Scientist: The binder covers a surface made mostly of β-strands on a Mycoplasmatota protein of the 4'-phosphopantetheinyl transferase superfamily.

The target, possibly a single domain, is: MISIDLTKIKRFRKISFQAIKRILHPAEIEDFLNLDKTKKTIFLATRWALKECIFKIDNSLFEFKNILIEKTTNGKYIFKDFQLSTTNEDGYVVAVAFKS

The starting nanobody is: QVQLQESGGGLVQAGGSLRLSCAASGRTSSIDVIGWFRQAPGKEREFVAAIDWSTGSTNYADSVKGRFTISRDNAKNTVYLQMNSLKPEDTAVYYCAAINIVAGNKEKLYWGQGTQVTVSS

Numbering runs sequentially along each chain, without an antibody scheme. What holds them together?

Colleague: The structures and binding effects here are all computed, not measured. The binder's framework residues Phe37, Arg45 and Phe47 cover target Ile4, Leu6 and Tyr92. CDR1 and CDR2 meet target Ile2 and Phe98, while CDR3 lies across target Ser85, Thr87, Val94 and Val96.

Scientist: The first round makes I99L and L109A in CDR3. Is that a stronger binder or a weaker one?

Colleague: Neither; it is predicted to bind equivalently, so the starting design remains the current lead. Leu99 touches target Val94 as well as Val96. Ala109 gives up packing against target Thr87 and Val94 but makes a backbone hydrogen bond to Thr87. The changes may offset each other.

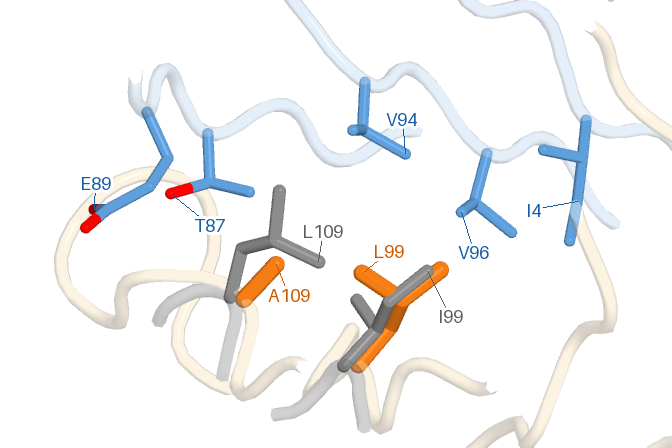
I99L and L109A near target Thr87, Val94 and Val96, with old side chains gray, new ones orange and target residues blue. These views use one predicted model apiece and draw its polar contacts as dashes; the text goes by what most predictions agree on, which may be fewer bonds.

Scientist: In which direction does S57D, in CDR2, push binding?

Colleague: Sharply upward in the prediction, making this the current lead. Ser57 grazes target Ile2, and Asp57 only brushes Met1 and Ile2, which hardly explains the gain. Farther away, binder Glu107 gains a backbone hydrogen bond with target Thr86.

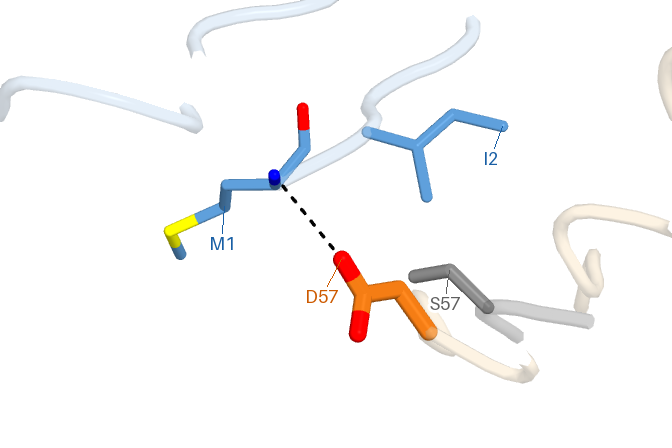
S57D beside target Met1 and Ile2.

Scientist: Would D52S in CDR2 with G104D in CDR3 bind better or worse than the current lead?

Colleague: Worse, by prediction. Ser52 skims target Ile2 and Phe98, as aspartate does. Gly104 lightly touches target Asn74, Gly75 and Lys76, but Asp104 brushes only Asn74, and binder Glu107 loses its backbone bond to target Thr86. Replacing a flexible glycine with aspartate may disturb the loop, though neither edit is isolated.

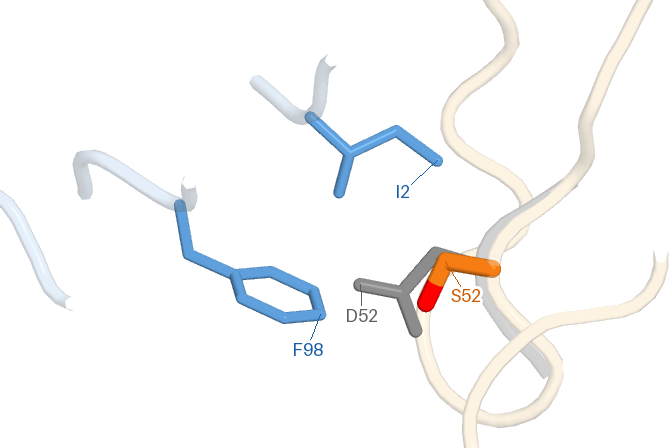
D52S beside target Ile2 and Phe98.

Scientist: True or false: D57A, N105E and E107Q would cost some binding.

Colleague: True, binding is predicted to fall. In the current lead, binder Asn105 and Glu107 hydrogen-bond along the target strand from Leu84 to Thr86. Neither Glu105 nor Gln107 keeps a lasting contact, and Ala57 loses the light touch on target Met1. CDR3 seems to let go of the strand.

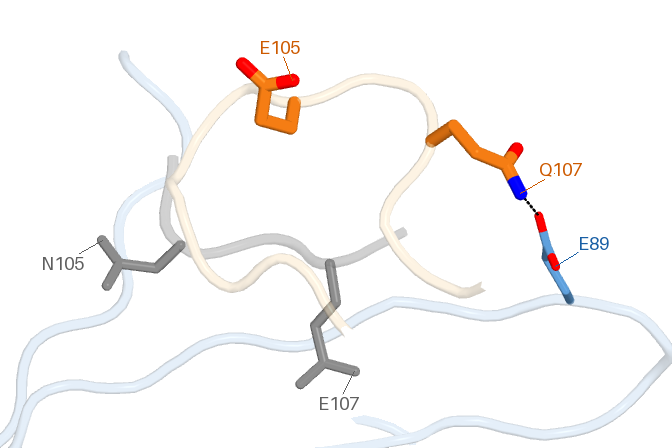
E107Q and N105E near target Glu89, with the old binder overlaid on the new pose.

Scientist: Do D52R, I99V and N105Q make a stronger binder or a weaker one?

Colleague: A far weaker one is predicted, with no reliable placement on the target. Arginine reverses the charge near target Ile2 and Phe98, valine shortens a side chain resting on target Val96, and glutamine lengthens one bonded to target Leu84. Any could contribute.

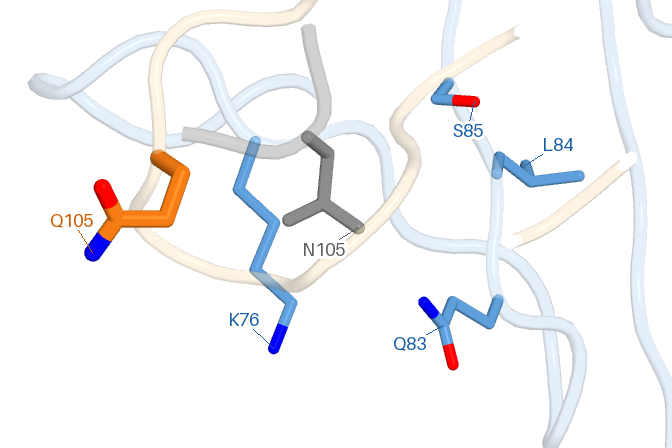
N105Q near target Lys76, Leu84 and Ser85, with the variant overlaid on the earlier pose.

Scientist: Which way do E107L and L109V, both in CDR3, move binding?

Colleague: Strongly upward in the model, and both join Asp57 in the current lead. Leu107 gives up glutamate's hydrogen bonds to target Ser85 and Val96 but keeps the backbone bond with Thr86, and now packs against Val94 and Val96 too. Those nonpolar valines probably suit leucine better than a charge that is costly to bury. Val109 keeps target Val94 while releasing Thr87, and binder Trp111 gains a hydrogen bond to target Glu89. The two edits share the credit.

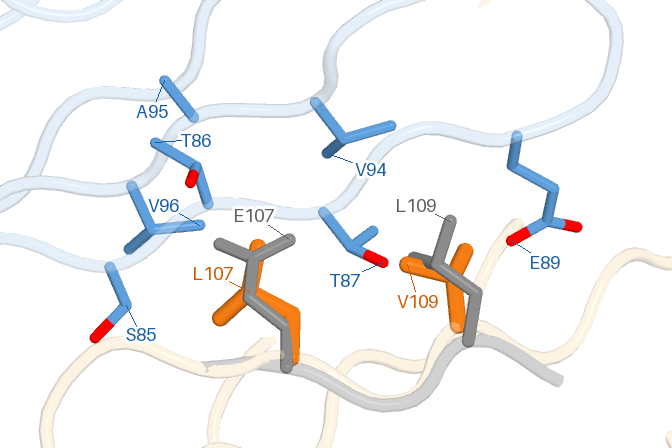
E107L and L109V against target Ser85, Thr86, Thr87, Val94 and Val96.

Scientist: Would D57Q, G104V and L107M bind better or worse?

Colleague: About the same, the prediction says, so the current lead stays. Asp57 now hydrogen-bonds to the backbone of target Met1, and glutamine does too. Val104 trades a backbone bond to target Ser85 for packing on Lys76. Met107 loses the backbone bond with target Thr86 but covers the same patch as leucine, suggesting that another flexible, nonpolar side chain can serve.

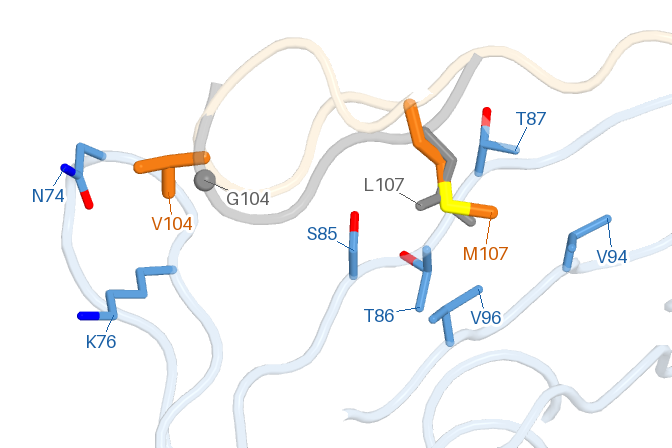
L107M and G104V near target Lys76, Thr86, Val94 and Val96.

Scientist: True or false: K106R, in CDR3, would cost some binding.

Colleague: False; predicted binding is retained, and the current lead is unchanged. Both residues are positively charged and only graze target Ser85 and Thr86, so little changes at the interface.

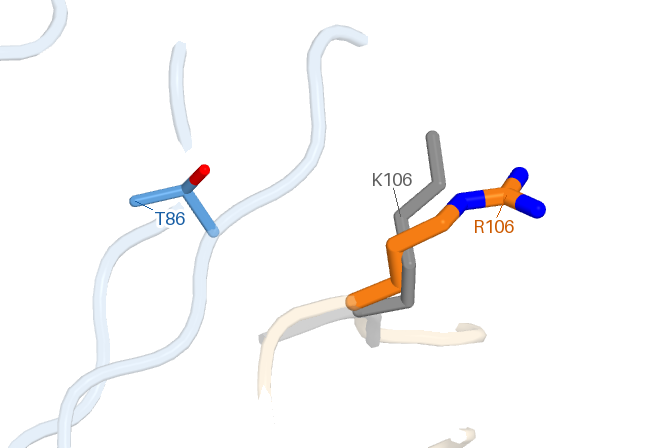
K106R beside target Thr86.

Scientist: Are A50Y, N105T and L107S expected to give a stronger binder or a weaker one?

Colleague: A much weaker one, with no trustworthy pose. Tyrosine may crowd target Ile4, where the small Ala50 of CDR2 fits. Threonine branches close to a backbone that pairs with target Thr86, and serine removes leucine's nonpolar bulk. Their effects cannot be separated.

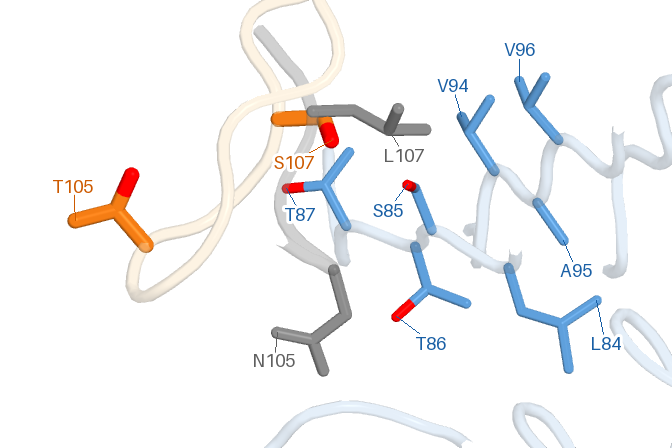
N105T and L107S near target Leu84, Thr86, Val94 and Val96, with the variant overlaid on the earlier pose.

Scientist: Where do D52Y, G104K and L107G take binding?

Colleague: Steeply downward, by prediction. Tyr52 still meets target Ile2, but Lys104 loses glycine's bond to target Ser85. Gly107 makes only a backbone bond to target Thr87. Without a side chain it cannot cover target Val94 and Val96, a likely part of the loss.

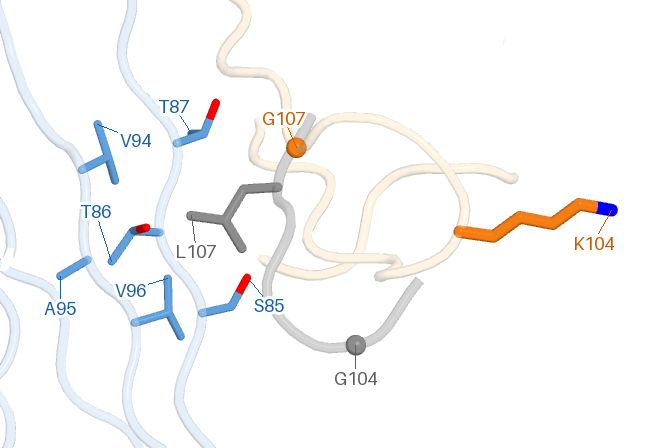
L107G and G104K near target Ser85, Thr87, Val94 and Val96.

Scientist: Would I51V, D52E and L107R bind better or worse?

Colleague: Far worse in the model, and the binder sits differently. CDR2 residues 51 and 52 leave target Ile2, while Arg107 lands on target Trp48 and Phe64 and bonds to the backbone of Phe62. A long, charged side chain plausibly fits the original valine patch poorly.

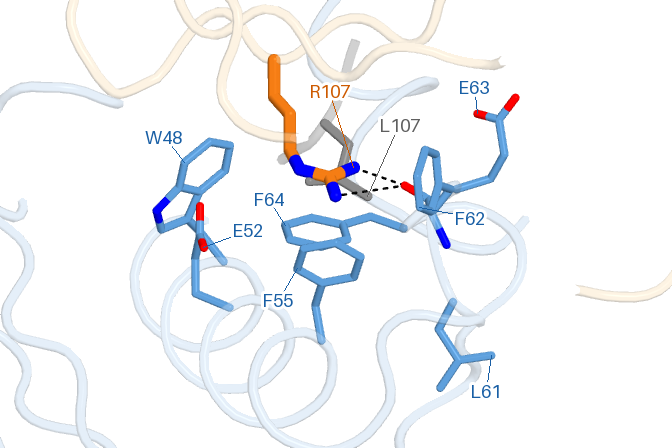
L107R near target Trp48, Phe62 and Phe64, with the old binder overlaid on the new pose.

Scientist: True or false: V33N, I51L and D52Y would cost some binding.

Colleague: True, a large loss is predicted. Val33 in CDR1 rests on target Ile4 and Phe98, whereas polar Asn33 meets Ile2 instead. Leu51 makes no lasting contact. Tyr52 reaches target Phe98, but binder Ile101 loses it, so the ring may displace useful packing.

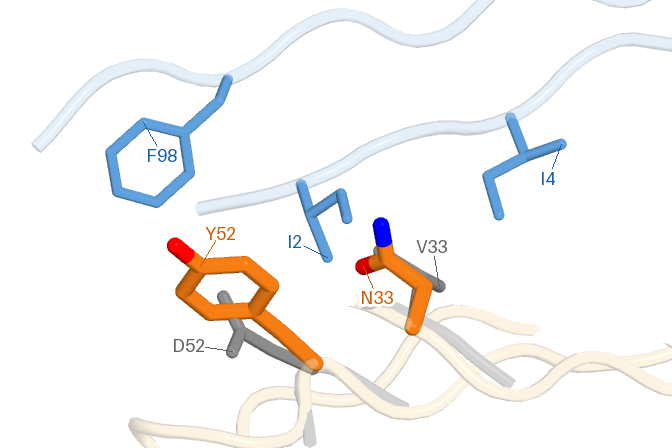
D52Y and V33N near target Ile2, Ile4 and Phe98.

Scientist: Do D52S, N105S and K106R give a stronger binder or a weaker one?

Colleague: A stronger one is predicted, and all three enter the current lead. Ser105 keeps asparagine's packing on target Lys76 and backbone bond with Thr86. It drops a bond to target Gly75, but packs on Tyr77 and bonds to the backbones of Tyr77 and Leu84. Ser52 still touches target Ile2, and Arg106 remains peripheral. Since K106R alone is neutral, the snug fit of Ser105 is a plausible cause, though unproven.

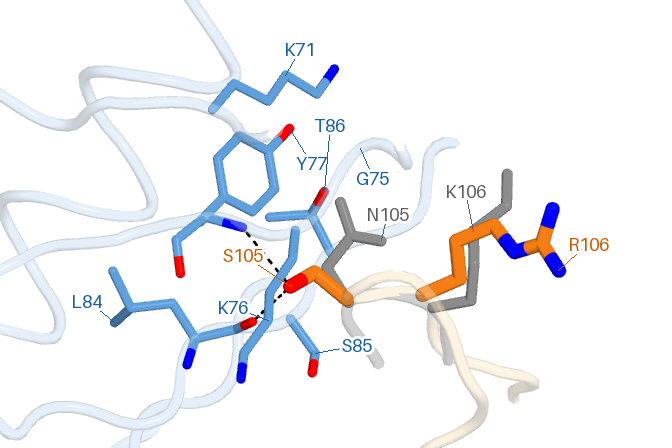
N105S and K106R near target Lys76, Tyr77, Leu84 and Thr86.

Scientist: In which direction do S105I and L107Y push binding?

Colleague: Far downward by prediction, leaving no dependable pose. Isoleucine lacks the hydroxyl that serine offers the target backbone, and tyrosine's rigid ring may not fit where leucine meets target Val94 and Val96.

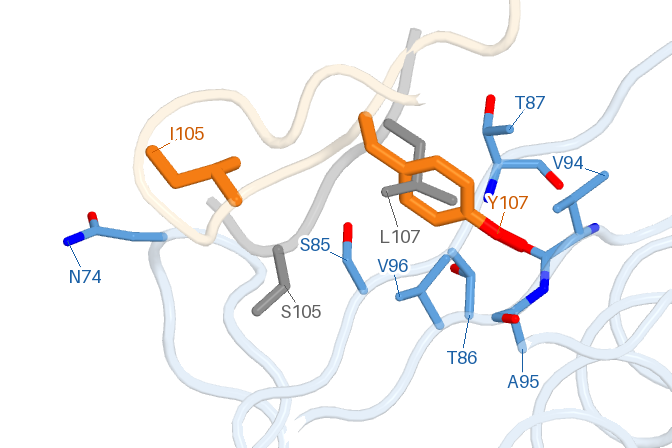
L107Y and S105I near target Ser85, Thr86, Val94 and Val96.

Scientist: Would S52F, I101T and V109I bind better or worse?

Colleague: Much worse, in the prediction. Phe52 reaches target Phe98, but binder Val33 loses that contact, and Thr101 in CDR3 meets target Val96 instead of Phe98. Ile109 adds target Thr87 alongside Val94. As with Tyr52, an aromatic ring may disrupt the packing around target Phe98.

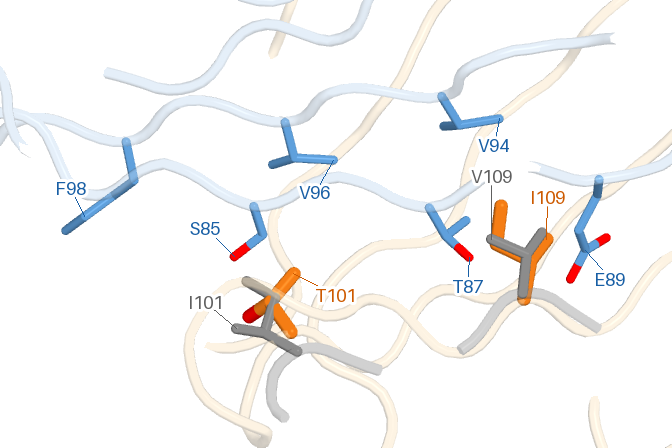
V109I and I101T near target Thr87, Val94, Val96 and Phe98.

Scientist: True or false: D57V and L107T would cost some binding.

Colleague: True, much of the predicted binding is lost. Val57 cannot make aspartate's hydrogen bond to target Met1. Thr107 adds hydrogen bonds to target Thr86 and Thr87 but no longer covers Ser85, Val94 or Val96. Polar bonds apparently do not make up for these losses.

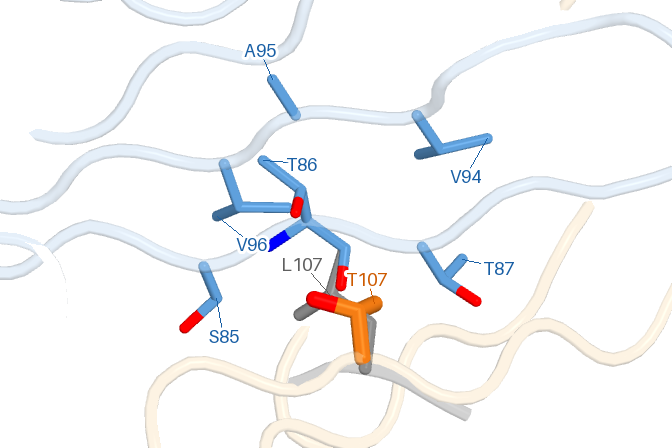
L107T near target Thr86, Thr87, Val94 and Val96.

Scientist: Which design comes out best overall?

Colleague: The one carrying D52S, S57D, N105S, K106R, E107L and L109V, predicted to bind far better than the start.

Its sequence is: QVQLQESGGGLVQAGGSLRLSCAASGRTSSIDVIGWFRQAPGKEREFVAAISWSTGDTNYADSVKGRFTISRDNAKNTVYLQMNSLKPEDTAVYYCAAINIVAGSRLKVYWGQGTQVTVSS

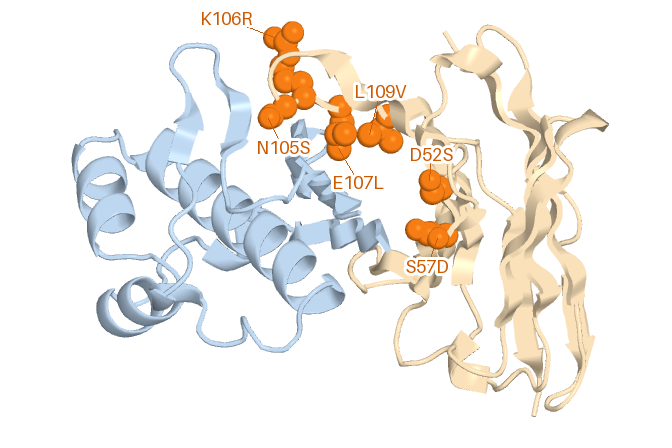
The final complex, with the target pale blue, the binder pale orange and side chains that differ from the start as orange spheres.

Scientist: So what does this target want from a binder?

Colleague: The predictions favor a CDR3 whose backbone pairs with target Thr86. Binder position 107 suits leucine or methionine over target Val94 and Val96, and position 105 suits a small polar residue, serine in the best design. They favor keeping nonpolar Val33, Ile99, Ile101 and Val109 against target Val94, Val96 and Phe98, with the framework covering target Ile4, Leu6 and Tyr92. In CDR2, they favor aspartate or glutamine at 57 to bond with target Met1, and serine or aspartate at 52.

They argue against large side chains at binder position 52, longer or β-branched ones at 105, charges at 104, and small, charged or aromatic replacements for Leu107. Those cautions come from combined edits, so each is an inference.